Client: Which surface of the AsnC family transcriptional regulator does this 93-residue minibinder cover?

The target is: MEKVDETDIEIVKELEKNARTSFRKIAEKLDVSEGTVYNRVKRMQENGIIKGFSARSNAMKLGKELEAVIGLRVNGGHLVEVEEKLSEKEPIRCVYDVTGEYDVILIGRFEAITQLNNFIKTVLAMDYVERSSTHIVLNVVKEDFRTF

The starting binder is: RLTAVEIAREIIEFFRRRVEEELPKGEETIEFPAVSEEESAEVIEEYRDEFSGDPDELSVDVEVNGKTYRISLERRRNARGNYYISATVERIR

This is the structural model for those sequences.
Amino acid sequence: MEKVDETDIEIVKELEKNARTSFRKIAEKLDVSEGTVYNRVKRMQENGIIKGFSARSNAMKLGKELEAVIGLRVNGGHLVEVEEKLSEKEPIRCVYDVTGEYDVILIGRFEAITQLNNFIKTVLAMDYVERSSTHIVLNVVKEDFRTF
Amino acid sequence: RLTAVEIAREIIEFFRRRVEEELPKGEETIEFPAVSEEESAEVIEEYRDEFSGDPDELSVDVEVNGKTYRISLERRRNARGNYYISATVERIR
């Protein structure tokens, strides 16, 4: 197991606030060398602590006006198969293997109700998918996947 | 942006097509918002002649090749006071 020290955590916090912050600015804030920041970020990328960098965008303003939380019940023994196929679908942002009434919870972002319905039809056509329950999101109160 | 009645029409049409193709194997539910009590009631009124039931829950049974399917609409209110519609298609026999 890779050890993560307090400096590593503070670097991650700064990058989660603004990933475009220069290593120089992070180094100044943390009172370490720029080389230290560079080496720590490189190591954390190599060992998977930092999984990548991406922009956070406003999906509504980009034409993805509909978000849905989808529960699926999957016949036993085929769950991994179904999850793998679902993870490849462009509208799907999350695939969770969960406890409870449903076996899988998906979060998807769609342009319109017709795209959502086409997706659901595709899912229900898969072997071993027995039931679906789709909840169109009324309001996003909070959606934040940062660790810190 | 579609109204709740327009969304309901899309979903019910898709459910009817699924039934005609004998595709439903179990239960499929889609829930979607209505912006007001009035909009949610309009969905029920849209289908009152075609479906049957109480003021807040309507259904119709459709027979295809010896199989029976149920399409349902229910208007509901969550704990925050928001109205939404629950549409369901299910094979029942």

Consultant: It covers a helix and a neighbouring strand. The binder's first helix rests on target I113 and N117, while its first strand pairs with the target backbone at S132, T134 and I136. Every structure and binding outcome here is computed, with nothing measured.

Client: What does L23Q do to the binder?

Consultant: Loop residue L23 has no lasting target contact, and predicted binding is unchanged. Glutamine finds no partner either, and binder I7 slips off target I113. The parent sequence, meaning the best so far, stays.

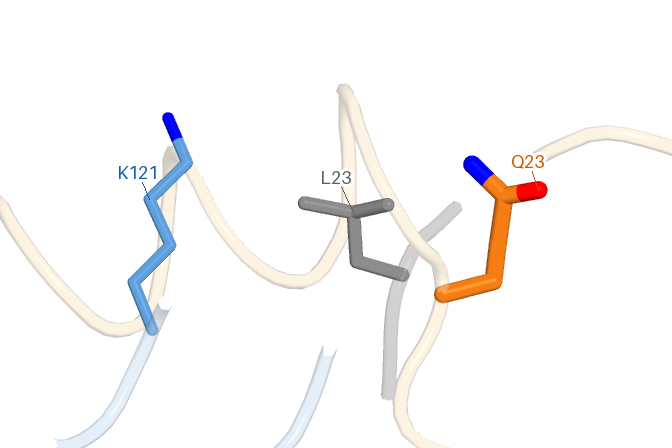
L23Q is shown near target K121, with the old side chain gray, the new one orange and target residues blue. Here and below, any dashes link polar atoms that lie close in one sampled model; some don't hold up in repeat predictions, and the text doesn't count them.

Client: And R18L?

Consultant: R18, in the first helix, makes no consistent contact. This variant comes out far ahead in the prediction and becomes the parent sequence. Leucine nestles against target K121 and L124, probably suiting their nonpolar carbons better than a positive arginine does. Binder L23 also reaches K121, while binder E28 gains target R131 and a hydrogen bond to the S132 backbone.

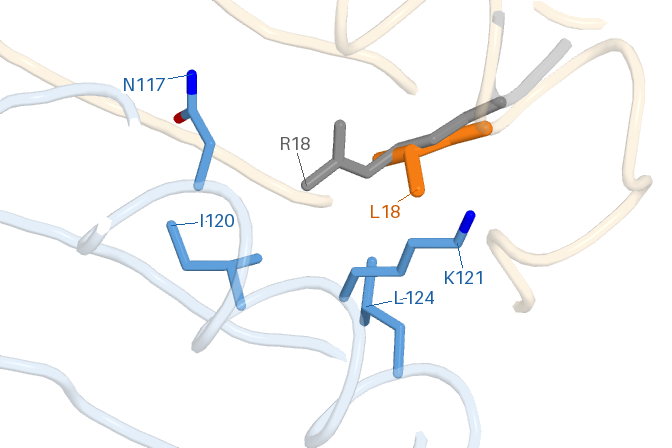
R18L is shown with target N117, I120, K121 and L124.

Client: What about E10Q with I11Y?

Consultant: Both original helix residues lean on target I113, and the pair is predicted to diminish binding. Q10 only grazes I113 and T114. Y11 keeps I113 and hydrogen-bonds to target N117, but binder F32 loses target I136. Tyrosine's bulk may shift the fit, though neither mutation is isolated.

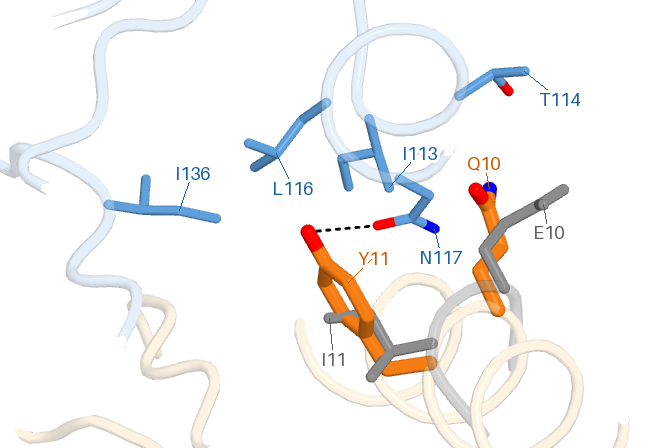
E10Q and I11Y appear with target I113, T114, L116, N117 and I136.

Client: How does I30N fare?

Consultant: I30, on the pairing strand, touches target I120 and T134. The modelled interaction gets weaker. Asparagine keeps only T134, suggesting that I120 needs a hydrophobic partner.

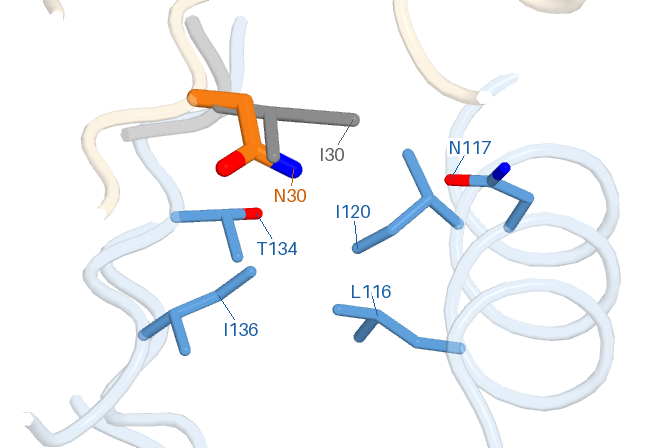
I30N is shown amid target residues including I120 and T134.

Client: What happens with L23K?

Consultant: L23 now rests against target K121, and this variant falls behind in the prediction. Lysine holds no contact, and binder L18 loses K121 too. Like charges may repel, and the position has a contact to lose, which it lacks in the starting binder.

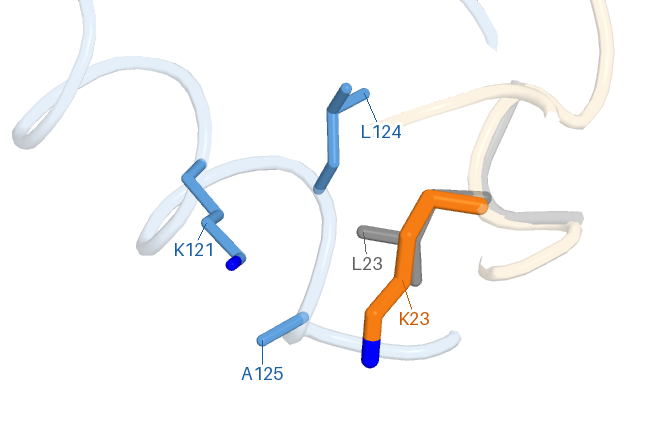
L23K appears beside target K121, L124 and A125.

Client: And I7Q?

Consultant: I7, in the first helix, lies against target I113. Predicted binding stays about level, so the mutation is not kept. Glutamine makes the same contact, apparently supplying enough carbon surface.

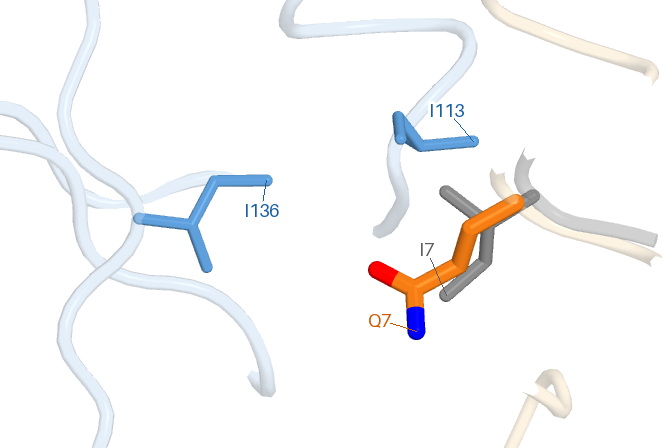
I7Q is shown with target I113 and I136.

Client: What about L2Q with R17E?

Consultant: Loop residue L2 brushes target I113, and helix residue R17 has no regular partner. Together the mutations are predicted to boost binding, and both carry forward. Q2 still just brushes I113 and E17 makes no stable contact, although binder E10 gains a hydrogen bond to target T114. Negative charge near target K121 may help, but the contacts don't settle the cause.

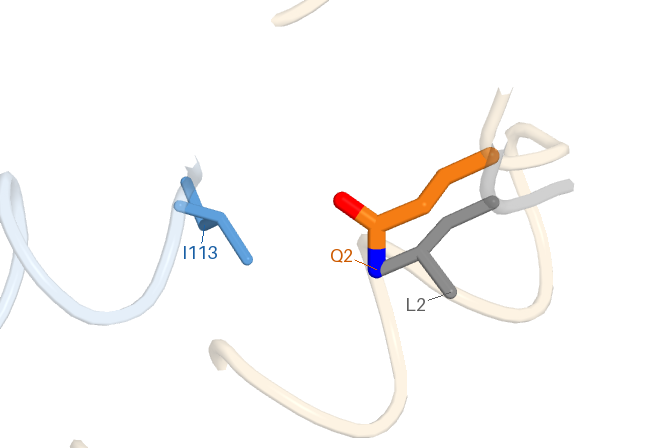
L2Q appears beside target I113.

Client: What does L18G do?

Consultant: L18 covers target K121 and L124, and the modelled interaction weakens without it. Glycine reaches neither, while binder E28 loses target R131 and binder F32 loses target I136. Removing the side chain probably leaves a gap and may loosen the helix.

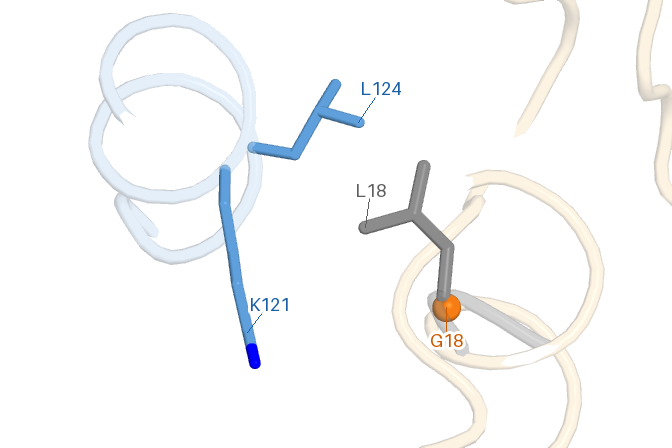
L18G is shown with target K121 and L124.

Client: And P33I?

Consultant: P33, on the pairing strand, sits against target I136 and L138. The variant comes out behind in the prediction. Isoleucine retains only L138, which binder N82 no longer touches. Proline's compact ring seems to matter beyond being hydrophobic.

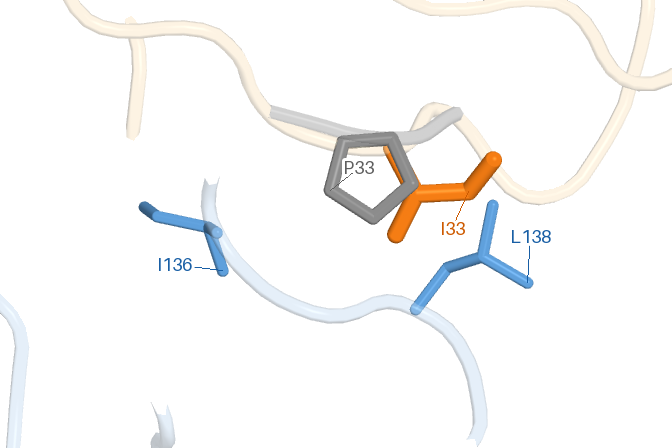
P33I appears with target I136 and L138.

Client: How about E28K?

Consultant: Strand residue E28 touches target L124, R131 and S132, hydrogen-bonding to the serine's backbone and side chain. Reversing its charge is predicted to diminish binding. Lysine still touches L124 and S132 but loses R131 and trades both bonds for one to the target E130 backbone. Binder G26 also bonds to E130, and binder K25 swaps its L124 backbone bond for a salt bridge with target D127. These gains apparently cannot replace the bonds to serine.

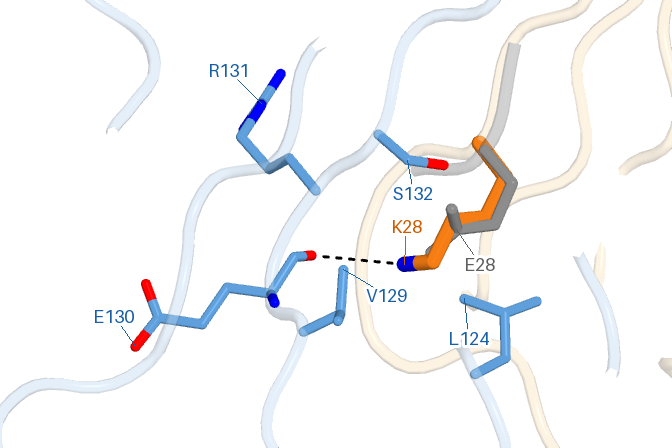
E28K is shown with target L124, V129, E130, R131 and S132.

Client: What happens with E31D?

Consultant: E31 pairs with the backbone of target T134 and I136 and hydrogen-bonds to H135. The prediction hardly moves, and the parent sequence stays. The shorter aspartate loses H135 but preserves the pairing, which is probably what counts.

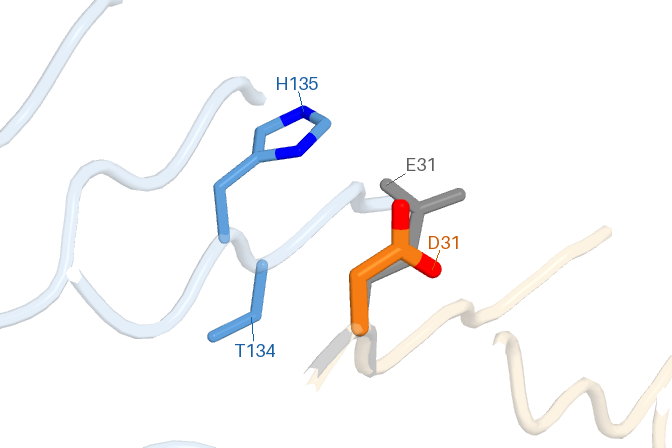
E31D appears beside target T134 and H135.

Client: And P55E with S72R?

Consultant: Neither binder P55, in a loop, nor S72, on the fourth strand, engages the target. Predicted binding is about the same, and neither mutation is kept. The replacements also lack contacts, which likely explains it.

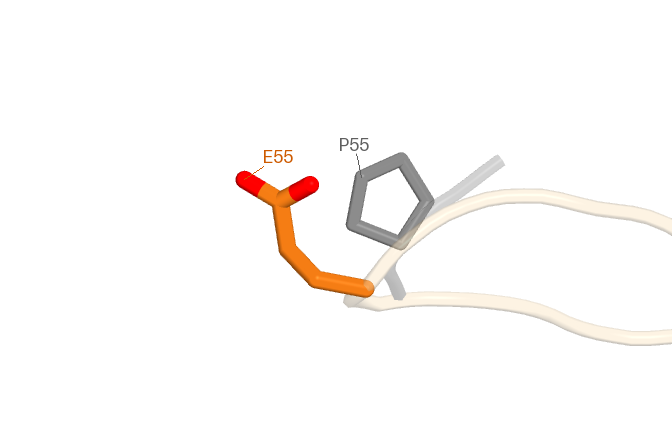
P55E is shown with no target residue close enough to draw.

Client: What does F14Y do?

Consultant: F14, in the first helix, fits against target N117, I120 and K121. The modelled interaction gets much weaker. Tyrosine keeps all three and adds a hydrogen bond to the K121 backbone, so the contacts don't explain the drop. Burying a hydroxyl in a snug site may be costly.

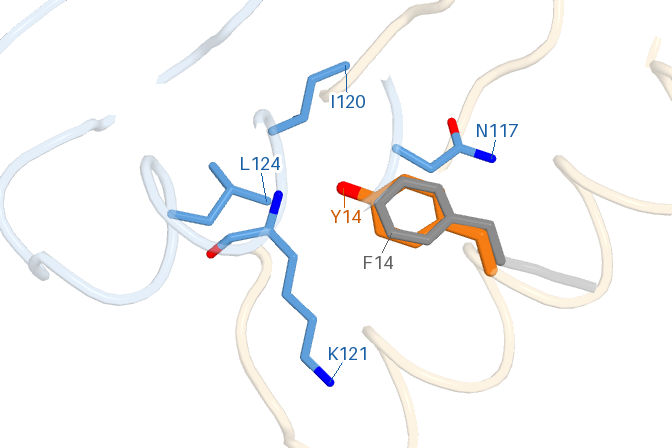
F14Y appears with target N117, I120, K121 and L124.

Client: How does E28D fare?

Consultant: E28 contacts target L124 and R131 and bonds to S132. This variant comes out ahead in the prediction and becomes the parent sequence. Aspartate gives up R131 but keeps L124 and both serine bonds, while binder G26 pairs with the target E130 backbone. The shorter acid may let the strands settle closer.

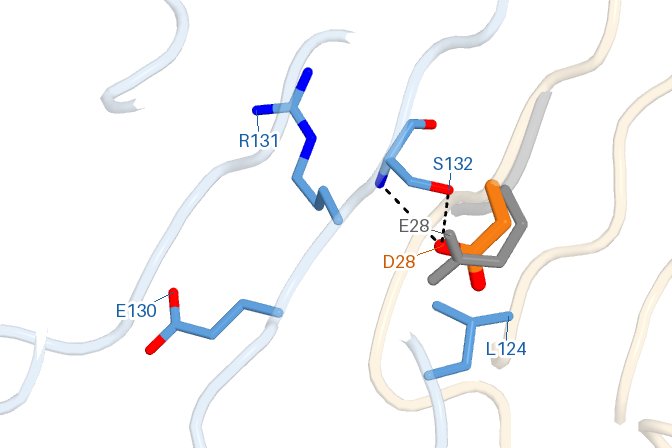
E28D is shown with target L124, E130, R131 and S132.

Client: What about L18E with L23F?

Consultant: L18 lies on target K121 and L124, and L23 on K121 and A125. Predicted binding diminishes sharply. E18 merely skims target I120 and L124, and F23 keeps only K121. Binder E17 loses the salt bridge it now makes with K121, and binder D28 loses its S132 bonds. Charge on a nonpolar patch is a plausible cause, but the larger ring may contribute.

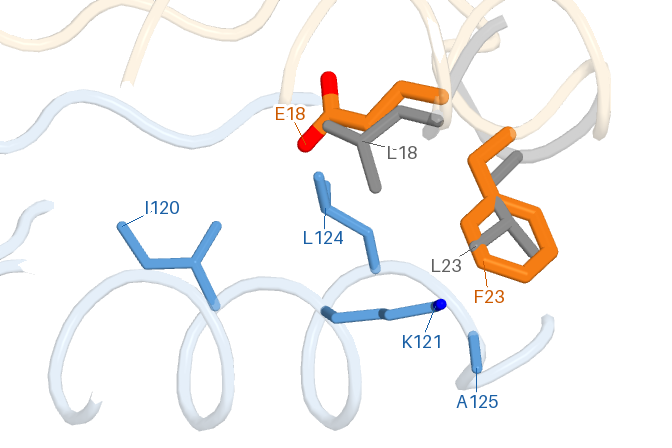
L18E and L23F appear with target I120, K121, L124 and A125.

Client: And P33I on this parent sequence?

Consultant: P33 still touches target I136 and L138, and the modelled interaction again gets weaker. Isoleucine loses I136, again pointing to shape, even though binder K25 gains a bond to the target V129 backbone.

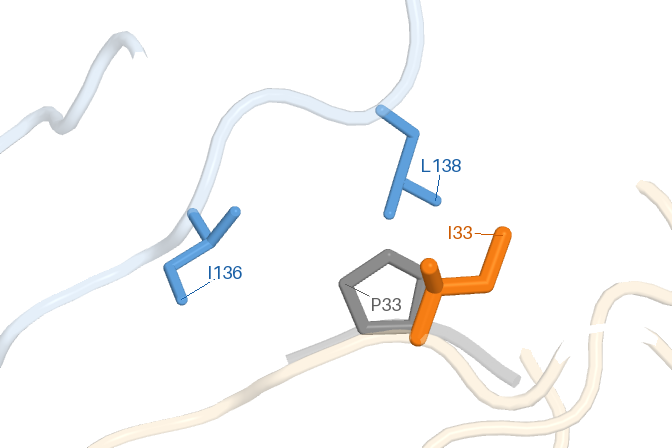
P33I is shown beside target I136 and L138.

Client: What do F14H and K25D do together?

Consultant: F14 meets target N117, I120 and K121, while loop residue K25 touches target D127 and bonds to the L124 and M126 backbone. The variant lands far behind in the prediction. Histidine keeps only N117, and D25 disengages. Binder E17 and L23 lose K121 and D28 loses its S132 backbone bond, though binder P24 reaches L124. Reduced hydrophobic packing and repulsion from D127 could each be responsible.

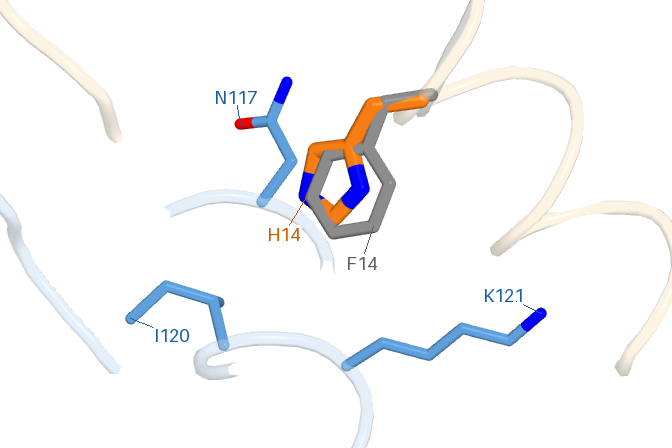
F14H appears with target N117, I120 and K121.

Client: And E10F with D28L?

Consultant: E10 touches target I113 and bonds to T114, while D28 touches target L124 and bonds to S132. The pair is predicted to diminish binding. F10 rests on I113 and T114, and L28 on I120 and L124, without those hydrogen bonds. Binder L23 loses target A125, and binder K25 exchanges its backbone bonds for a salt bridge with target D127. Added grease seems a poor substitute for polar anchors, though neither mutation can be singled out.

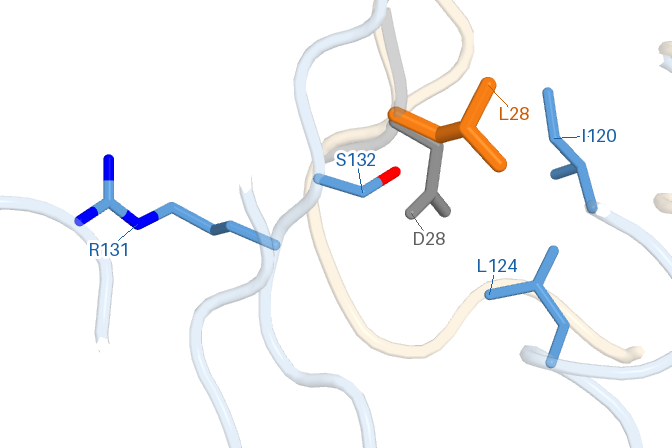
D28L is shown with target I120, L124, R131 and S132.

Client: Which variant ranks highest overall?

Consultant: The one carrying L2Q, R17E, R18L and E28D, which is far ahead of the start in the prediction and has a confidently modelled interface.

Its sequence is: RQTAVEIAREIIEFFRELVEEELPKGEDTIEFPAVSEEESAEVIEEYRDEFSGDPDELSVDVEVNGKTYRISLERRRNARGNYYISATVERIR

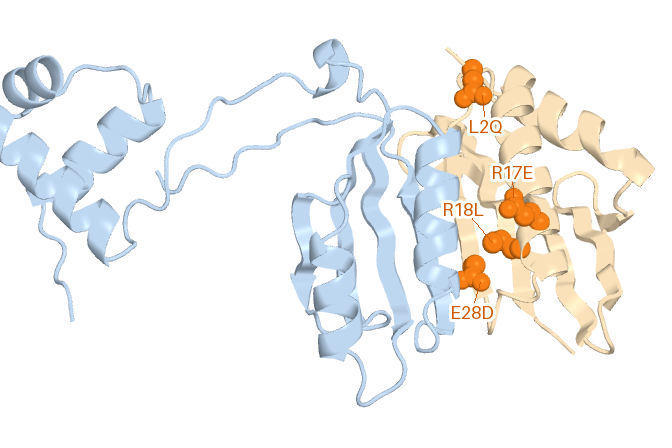
The whole final complex shows the target in pale blue and the binder in pale orange, with side chains that differ from the start as orange spheres.

Client: So what does this target want from a binder?

Consultant: The predictions favor nonpolar side chains against the target helix around I120, K121 and L124: phenylalanine at binder position 14, leucine at 18 and 23, and isoleucine at 30. They also favor a strand paired along target E130 to I136, with a short acid at binder position 28 bonding to S132 and proline at 33 against I136 and L138.

Around that core, the best model has binder E17 and E21 forming salt bridges with target K121, binder E10 bonding to target T114, and binder K25 holding the target backbone. Binder positions 7, 31, 55 and 72 tolerate the substitutions tried.

The predictions argue against making the binder's nonpolar core more polar, even by one hydroxyl at 14, removing the side chain at 18, placing lysine at 23 or 28, or trading proline for isoleucine at 33.